# What Makes an Antibody Fit This Bacterial Protein? Guess, Then Check

The target is a cytoplasmic protein from Gammaproteobacteria; the sequence shown may be one domain of it. The binder is an antibody Fv, with a heavy chain (H:) and a light chain (L:), each numbered sequentially from its first residue.

Target sequence: MPDYGEKKEQPVADRFLEIPWDALETDILHALVEEFVSREGTDYGSVELSLAEKAEQVISGVKNKRYVILFDQEMQSCHVADKNNWDDSVKRGL

Starting design: VH: EVQLVESGGGLVQPGGSLRLSCAASGYTDDYGSFHWVRQAPGKGLEWVARVWSSDGSASYNQKFKGRFTLSVDNSKNTAYLQMNSLRAEDTAVYYCAREVPDWWGQGTLVTVSS VL: DIQMTQSPSSLSASVGDRVTITCRSSQSLLDSNGQNYLHWYQQKPGKAPKLLIYTADFLVSGVPSRFSGSGSGTDFTLTISSLQPEDFATYFCSQLFDSTYTFGQGTKVEIK

Folding the sequences together gives this model.
């Protein structure tokens, strides 16, 4: 049998560590959230929430468990992720 | 754990002024916003104003424009609502809240009566 | 200005009943990212409001699973699948869209 299955033996739960939001320094949390908002949202000319308002919503979402903070042990960096997407990834072993 | 404590409510005559305070504890960042939301006796909730902790900019319900001024002192993690030219219809419990809002204080009663 | 209209204004129900409360906004609350900026609050007499549902359908951590939210755009629903004694309260929907806040007028849920 080829080793290709062995290369996939690291499920996402082994690579990423969930970090409690209140374990982060405030400036770090804010920077992660603003990066997330910039990646997911846009500066449309519509009557949408501003970047600051979207960031506030994401901060509240992190505190309310809509979003999680993940530490990538390979890249040694943190990022914000949707809780449901993360939970689905963990269940599938991806 | 976040806690919000309002103070400064009380009895005031029509035309008077009052300054409400909202002290936040449990974290010390300057991100997000403070809100004031009021509730007249037996009535629903009415948003008054929001101030951003980051730059002190504020937005107001047009109903109160010109009479109420909202500010923040980040060194004390405290928001202030300056209310001028008070009227009987301003009688309400005034709640402080943060962010969306998802954190609320216990409220402080303002009574405007002769 | 976005107007929020709740229905009904009040209702009487028994423990165990399924309760449905609706909220309608005068403008769509759906942003370009597919999120609805509508929240649901519970308020008991003499107490501050408590957040129940975040962004239309996300149940806040620690809120009992009998509460659920649904809807999109302009029409939203809060459902209590089996009413409990502690659920007799007033419920508000709210919106934060276009940097203004508006609350619905509230729905009082009373013991039948």
């Amino acid at each position: 049998m080829p080793d290709y299955g062995e290369k996939k033996e690291q499920p996402v739960a082994d690579r990423f560590l969930e970090i409690p939001w209140d374990a982060l320094e405030t400036d770090i949390l804010h920077a992660l959230v603003e990066e997330f908002v910039s990646r997911e949202g846009t500066d449309y000319g519509s009557v949408e929430l501003s970047l600051a308002e979207k960031a506030e919503q994401v901060i509240s979402g992190v505190k309310n468990k809509r979003y999680v903070i993940l530490f990538d042990q390979e890249m040694q960096s943190c990022h914000v992720a949707d809780k449901n997407n993360w939970d689905d990834s963990v269940k599938r072993g991806l | 754990e976040v806690q919000l404590v309002e103070s400064g409510g009380g009895l005031v005559q029509p035309g008077g002024s009052l300054r409400l305070s909202c002290a936040a504890s449990g974290y010390t960042d300057d991100y997000g916003s403070f809100h004031w939301v009021r509730q007249a006796p037996g009535k629903g909730l009415e948003w008054v104003a929001r101030v951003w902790s980051s730059d002190g900019s504020a937005s107001y319900n047009q109903k109160f424009k010109g009479r109420f001024t909202l500010s923040v002192d980040n060194s004390k993690n405290t928001a202030y609502l300056q209310m001028n030219s008070l009227r009987a219809e301003d009688t309400a419990v005034y709640y402080c809240a943060r962010e969306v809002p998802d954190w609320w204080g216990q409220g402080t009663l303002v009574t405007v009566s002769s | 200005d976005i107007q929020m209209t709740q229905s009904p204004s009040s209702l009487s129900a028994s423990v165990g009943d399924r309760v449905t409360i609706t909220c309608r906004s005068s403008q769509s609350l759906l942003d370009s990212n597919g999120q609805n900026y509508l929240h649901w609050y519970q308020q008991k007499p003499g107490k501050a409001p408590k957040l129940l549902i975040y962004t239309a359908d996300f149940l806040v951590s620690g809120v009992p699973s009998r509460f659920s939210g649904s809807g999109s755009g302009t029409d939203f629903t809060l459902t209590i699948s089996s009413l409990q004694p502690e659920d007799f309260a007033t419920y508000f929907c709210s919106q934060l869209f276009d940097s203004t806040y508006t609350f619905g007028q509230g729905t009082k849920v009373e013991i039948k």

Every structure and every effect described here is what a prediction model expects, and real binding may differ.

In the starting design, the heavy chain lies against the target's helices. H:Asp29 and H:Tyr31 meet target His30, H:Ser33 hydrogen-bonds to target Glu56, H:Arg50 forms salt bridges with target Glu53 and Glu56, and H:Trp52 packs beside them. In CDR-H3, H:Glu99 pairs with target Lys63. The light chain covers nearby loops: L:Tyr37 rests on target Leu49 and Gln57, L:Tyr54 reaches target Gly61 and Arg66, and L:Phe58 sits on target Lys65 and Arg66.

In each round, one mutation is made to the best design so far. Try to guess the outcome before reading the result.

## Round 1: H:G32N

H:Gly32 lies in CDR-H1 and makes only slight contact with target Glu56. What happens when asparagine gives this position a polar side chain?

Result: The mutation is expected to hurt, and the starting design remains the best design so far. The model finds no dependable placement for H:Asn32. Possibly the added side chain is hard to accommodate where glycine has none.

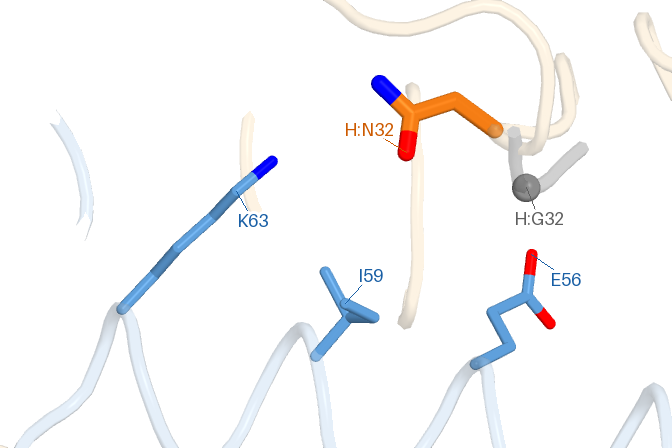
H:G32N laid onto the earlier design's pose, with target Glu56, Ile59 and Lys63; the old side chain is gray, the new one orange and the target blue. Each close-up shows one of several predicted models, with close polar atoms joined by dashes; the text follows the consensus of the predictions, so the two can differ.

## Round 2: H:D102F

H:Asp102, in CDR-H3, hydrogen-bonds to target Ser60 and Asn64. Does phenylalanine, which is larger and uncharged, serve better here?

Result: This variant is predicted to bind better and becomes the best design so far. H:Phe102 packs against target Asn64 in place of the hydrogen bonds, while H:Tyr31 moves from target Ala55 and Ile59 towards Thr26 and Asp27. The larger nonpolar surface may outweigh the lost polar contacts.

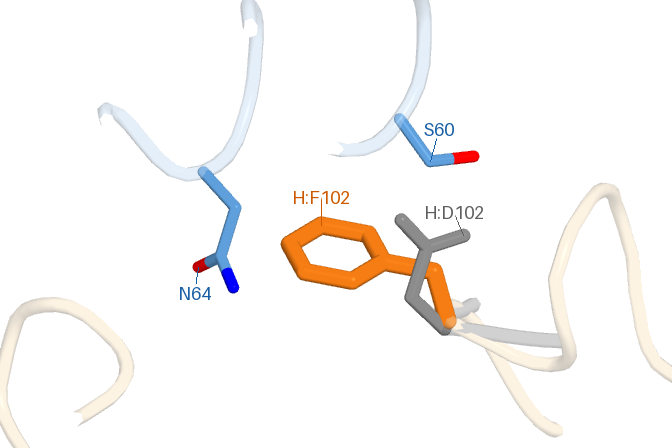
H:D102F with target Ser60 and Asn64.

## Round 3: H:S33R

H:Ser33, in CDR-H1, hydrogen-bonds to target Glu56 through both its backbone and its side chain. Could arginine, long and positively charged, exploit that glutamate?

Result: It is expected to hurt badly, so H:Ser33 stays. No reliable pose emerges for the arginine. Its charge should suit a glutamate, so its size is the likelier problem.

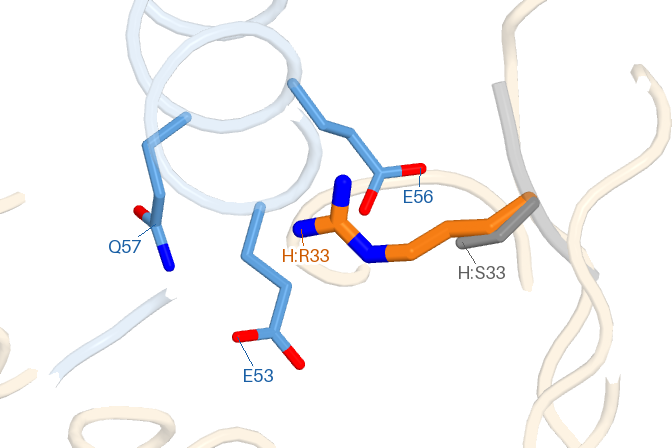
H:S33R laid onto the earlier design's pose, with target Glu53, Glu56 and Gln57.

## Round 4: L:Q35D

L:Gln35, in CDR-L1, hydrogen-bonds to target Tyr67, close to target Arg66. What does a negative charge do here?

Result: The predicted effect is about neutral, and the best design so far keeps its glutamine. L:Asp35 gains a salt bridge with target Arg66 but gives up the contact with Tyr67. One favorable interaction seems to replace another.

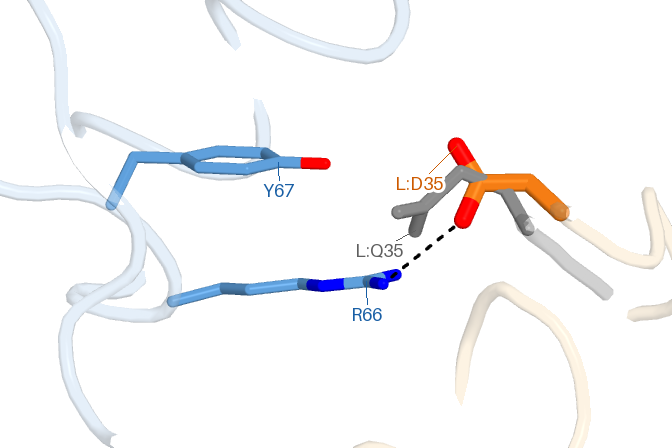
L:Q35D with target Arg66 and Tyr67.

## Round 5: H:Y31D

H:Tyr31, in CDR-H1, packs on target Thr26, Asp27 and His30 and hydrogen-bonds to Asp27. Can the shorter, charged aspartate take over?

Result: The variant is predicted to bind far worse, and the tyrosine stays. The modelled interface is no longer well defined around this residue. Aspartate lacks the aromatic ring and brings a negative charge near target Asp27, which probably explains the loss.

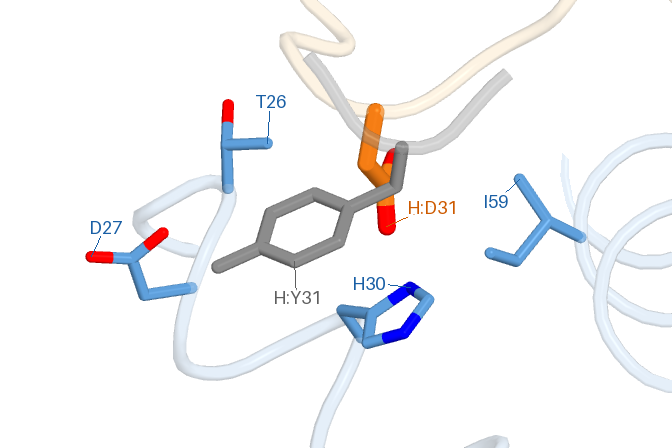
H:Y31D laid onto the earlier design's pose, with target Thr26, Asp27, His30 and Ile59.

## Round 6: H:R50I

H:Arg50, in CDR-H2, packs against target Glu53 and forms a salt bridge with it. What if isoleucine offers a purely nonpolar side chain instead?

Result: It is expected to hurt severely, so the arginine is kept. The model cannot place H:Ile50 with confidence. An uncharged side chain cannot pair with the glutamate, a likely reason for the drop.

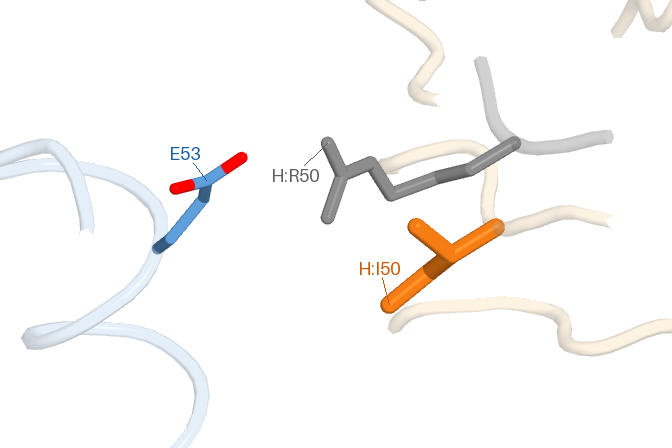
H:R50I with target Glu53.

## Round 7: H:V100L

H:Val100, in CDR-H3, packs on target Gln57 and Ser60. Does leucine, slightly larger and equally nonpolar, improve the fit?

Result: No real change is predicted, and the best design so far is unaltered. H:Leu100 only grazes target Ser60. Elsewhere H:Asp29 gains a salt bridge with target Lys63, while H:Glu99 loses contacts with Glu56 and Ser60. These gains and losses may roughly cancel.

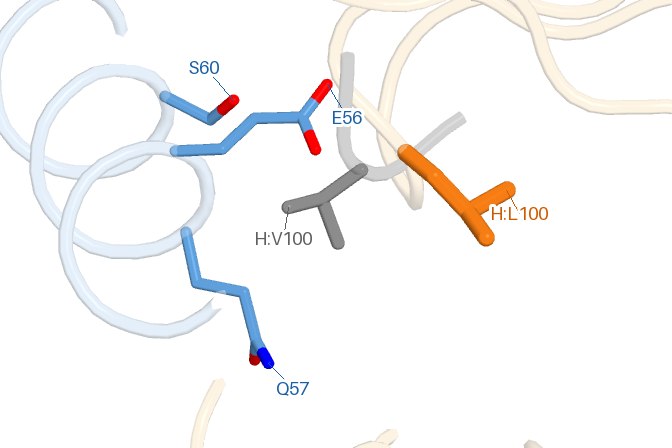
H:V100L with target Glu56, Gln57 and Ser60.

## Round 8: H:S33N

Back at H:Ser33, still hydrogen-bonded to target Glu56, the mutation is to asparagine, which is polar and uncharged. Is that close enough to serine?

Result: Apparently not: the variant is predicted to bind far worse, and serine remains. Again there is no trustworthy pose. Asparagine can also hydrogen-bond, so its greater size is the suspect, as it was for arginine.

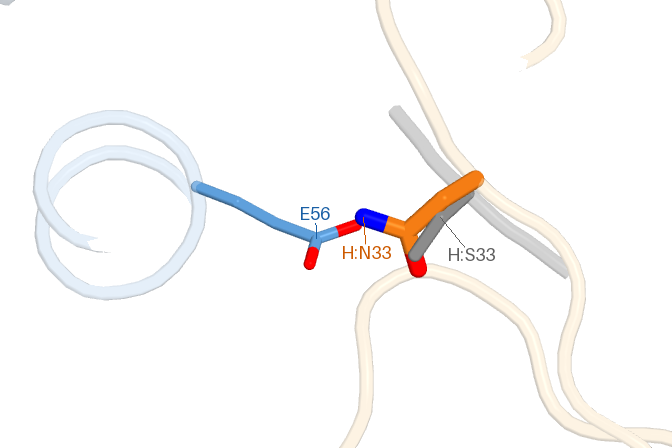
H:S33N laid onto the earlier design's pose, with target Glu56.

## Round 9: L:Y37Q

L:Tyr37, in CDR-L1, packs on target Leu49 and Gln57. What follows when glutamine replaces this aromatic ring?

Result: The mutation is expected to help, and this variant becomes the best design so far. Yet L:Gln37 has only a faint contact with target Gln57. Nearby, L:Gln35 now hydrogen-bonds to target Arg66 and L:Phe58 reaches Lys83, while H:Val100 loses Gln57. The contacts do not clearly explain the gain.

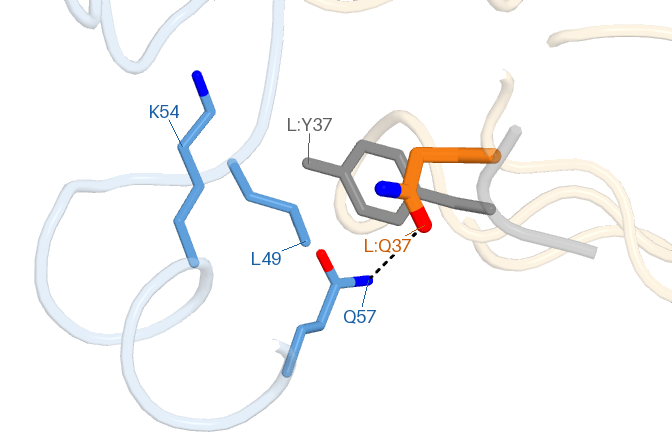
L:Y37Q with target Leu49, Lys54 and Gln57.

## Round 10: L:F97L

L:Phe97, in CDR-L3, packs on target Glu48 and shares a backbone-to-backbone hydrogen bond with target Leu49. Is the aromatic ring needed, or will leucine do?

Result: Leucine is predicted to do about as well, with no improvement to carry forward. L:Leu97 touches target Leu49 only lightly, and L:Ser32 loses its hydrogen bonds to Glu48. Why these losses cost so little is not evident from the contacts.

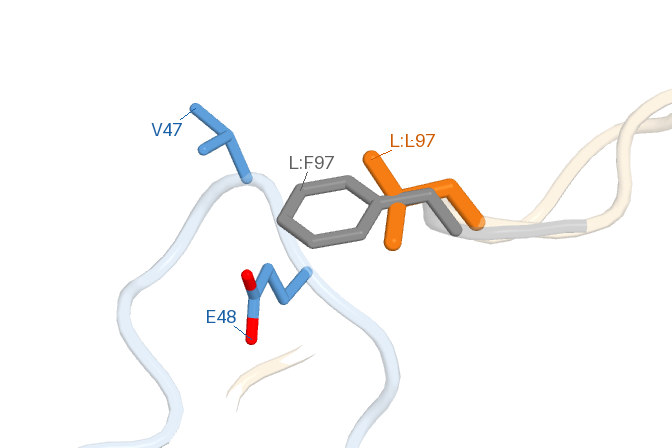
L:F97L with target Val47 and Glu48.

## Round 11: L:Q35K

L:Gln35 now hydrogen-bonds to target Arg66. What does a positively charged lysine do at this position?

Result: It is expected to hurt badly, and glutamine stays. L:Lys35 has no dependable position in the model. Two positive charges repel, so the nearby target Arg66 is a plausible cause.

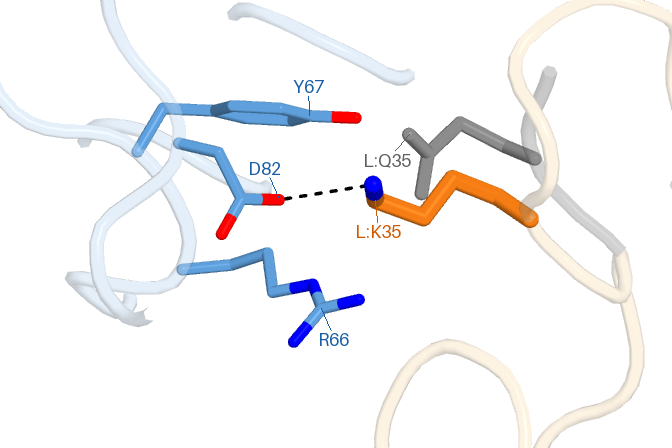
L:Q35K with target Arg66, Tyr67 and Asp82.

## Round 12: H:G32R

H:Gly32 still only brushes target Glu56. Might arginine reach that negative charge?

Result: The variant is predicted to bind worse, and glycine is retained. H:Arg32 touches Glu56 no more firmly than glycine does, and no salt bridge appears. As with asparagine, an added side chain may simply be unwelcome here.

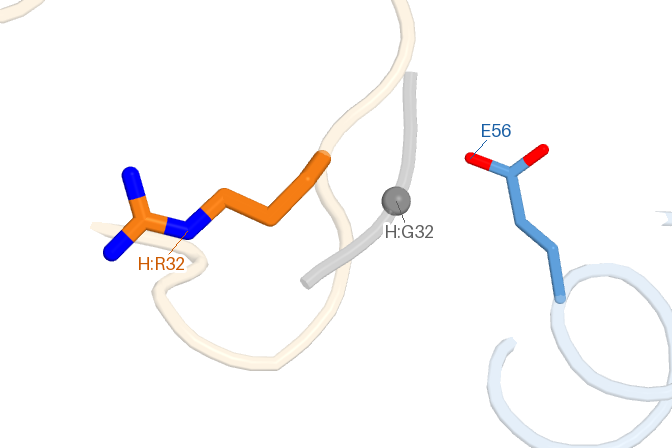
H:G32R with target Glu56.

## Round 13: L:Y101M

L:Tyr101, in CDR-L3, packs on target Leu49. Can methionine, nonpolar and flexible, replace it?

Result: It is expected to hurt greatly, so tyrosine stays. L:Met101 keeps no steady contact with the target, and the salt bridge between H:Arg50 and target Glu53 also disappears. Loss of the aromatic surface is a likely contributor.

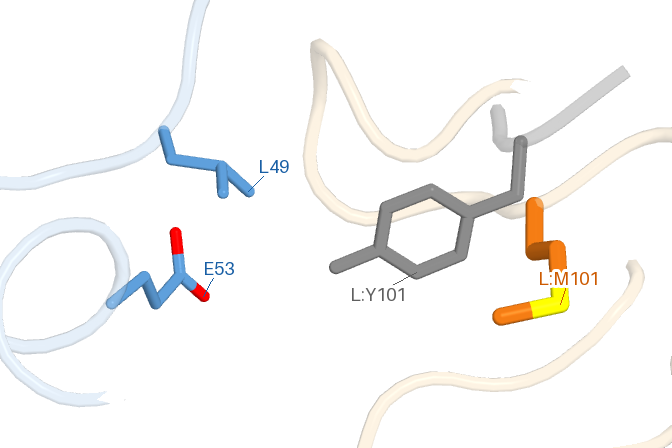
L:Y101M with target Leu49 and Glu53.

## Round 14: L:F58L

L:Phe58, in CDR-L2, packs on target Lys65, Arg66, Lys83 and Asn84. Does leucine cover the same patch?

Result: Only in part, and the variant is predicted to bind worse; phenylalanine stays. L:Leu58 keeps Arg66 alone, even though L:Gln35 gains contacts with Arg66 and Asp82. The smaller, non-aromatic side chain probably covers too little.

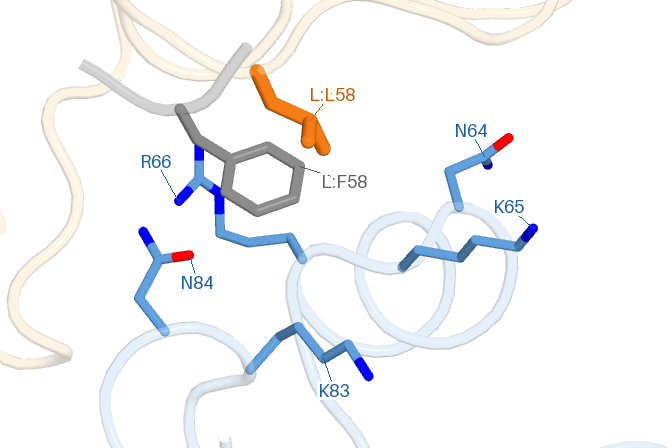
L:F58L with target Asn64, Lys65, Arg66, Lys83 and Asn84.

## Round 15: L:D98V

L:Asp98, in CDR-L3, makes marginal contact with target Val47 and Leu49. Would valine, a nonpolar partner for them, do more?

Result: The mutation is expected to hurt badly and is not kept. L:Val98 does pack on target Val47, but L:Ser32 loses its hydrogen bonds to Glu48 and H:Glu99 loses one to Asn64. The contacts alone do not account for so large a drop.

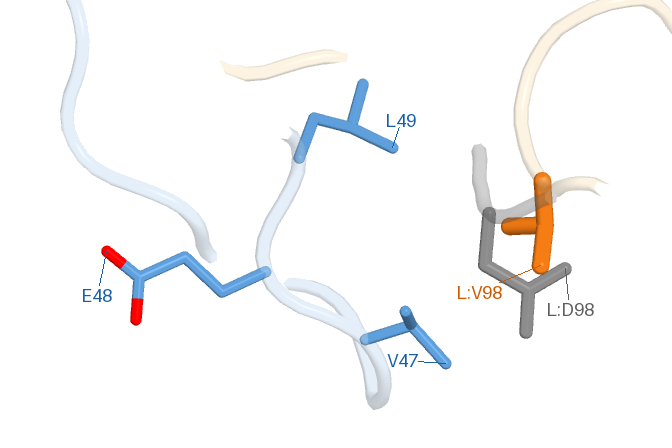
L:D98V with target Val47, Glu48 and Leu49.

## Round 16: L:T55V

L:Thr55, in CDR-L2, hydrogen-bonds to target Arg66. Valine is similar in size but lacks the hydroxyl group. Does that matter?

Result: It seems to, since the variant is predicted to bind worse and threonine stays. L:Val55 still packs on target Arg66 but cannot make the hydrogen bond, which likely accounts for part of the loss.

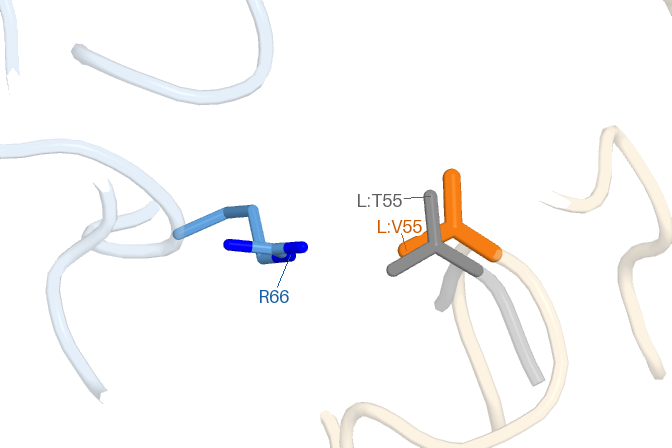
L:T55V with target Arg66.

## Round 17: L:Q35F

L:Gln35, hydrogen-bonded to target Arg66, changes once more, this time to phenylalanine. What does a large aromatic ring do where aspartate and lysine have been tried?

Result: The variant is predicted to bind better and becomes the best design so far. L:Phe35 packs across target Arg66, Tyr67, Ala81 and Asp82. The whole pose shifts too: H:Val100 gains contact with Glu56, while H:Glu99 loses its salt bridge with Lys63. The broad nonpolar surface, free of a repelling charge, is a reasonable explanation.

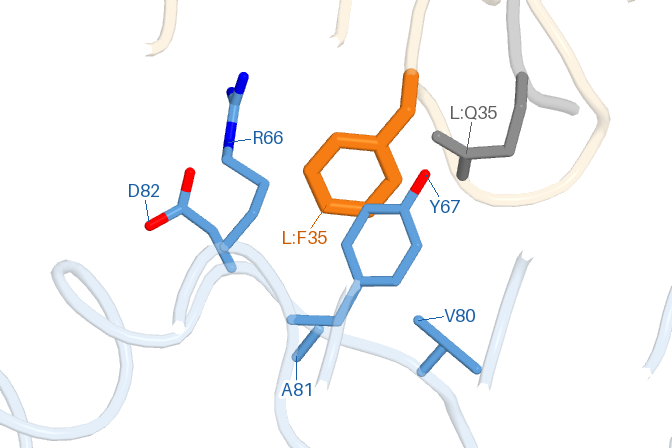
L:Q35F with target Arg66, Tyr67, Val80, Ala81 and Asp82.

## The final design

The overall best design carries H:D102F, L:Y37Q and L:Q35F, and is predicted to bind far better than the starting design. The model is moderately confident in its interface.

Final design: VH: EVQLVESGGGLVQPGGSLRLSCAASGYTDDYGSFHWVRQAPGKGLEWVARVWSSDGSASYNQKFKGRFTLSVDNSKNTAYLQMNSLRAEDTAVYYCAREVPFWWGQGTLVTVSS VL: DIQMTQSPSSLSASVGDRVTITCRSSQSLLDSNGFNQLHWYQQKPGKAPKLLIYTADFLVSGVPSRFSGSGSGTDFTLTISSLQPEDFATYFCSQLFDSTYTFGQGTKVEIK

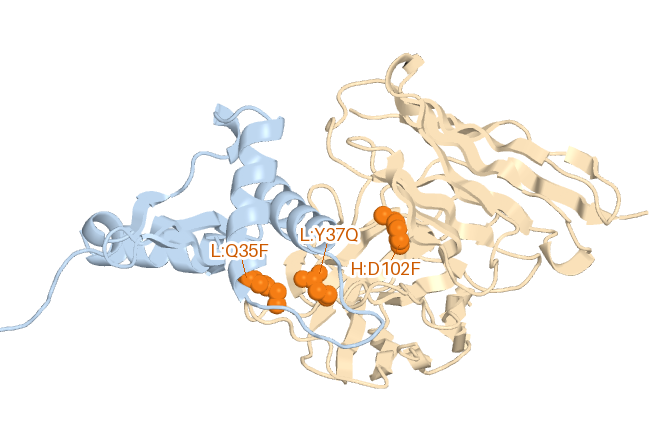
The whole final complex, with the target pale blue, the binder pale orange and the side chains that differ from the start shown as orange spheres.

## What this target wants from a binder

On the heavy chain, the predictions favor an aromatic tyrosine at H:31 against target Thr26, Asp27 and His30, and a positive charge at H:50 to pair with Glu53. They favor a small serine at H:33 beside Glu56, since both larger replacements fare far worse, and glycine at H:32, where both added side chains hurt. Valine and leucine look interchangeable at H:100. Phenylalanine beats aspartate at H:102, though it has no notable contact in the final pose, so its role there is uncertain.

On the light chain, the area around target Arg66 matters most. Position L:35 favors a broad aromatic ring, tolerates aspartate and should avoid lysine. L:58 favors phenylalanine over leucine, and L:55 favors a side chain that can hydrogen-bond. Near target Leu49, L:101 favors tyrosine over methionine, while L:97 accepts phenylalanine or leucine. Aspartate at L:98 and glutamine at L:37 are also favored over the alternatives tried, for reasons the contacts leave open.

The broader lesson is to match charge to charge, place aromatic surface where it can spread, and avoid bulk where the fit is tight. A new contact is not enough by itself: L:Val98 gains one and is still predicted to bind far worse.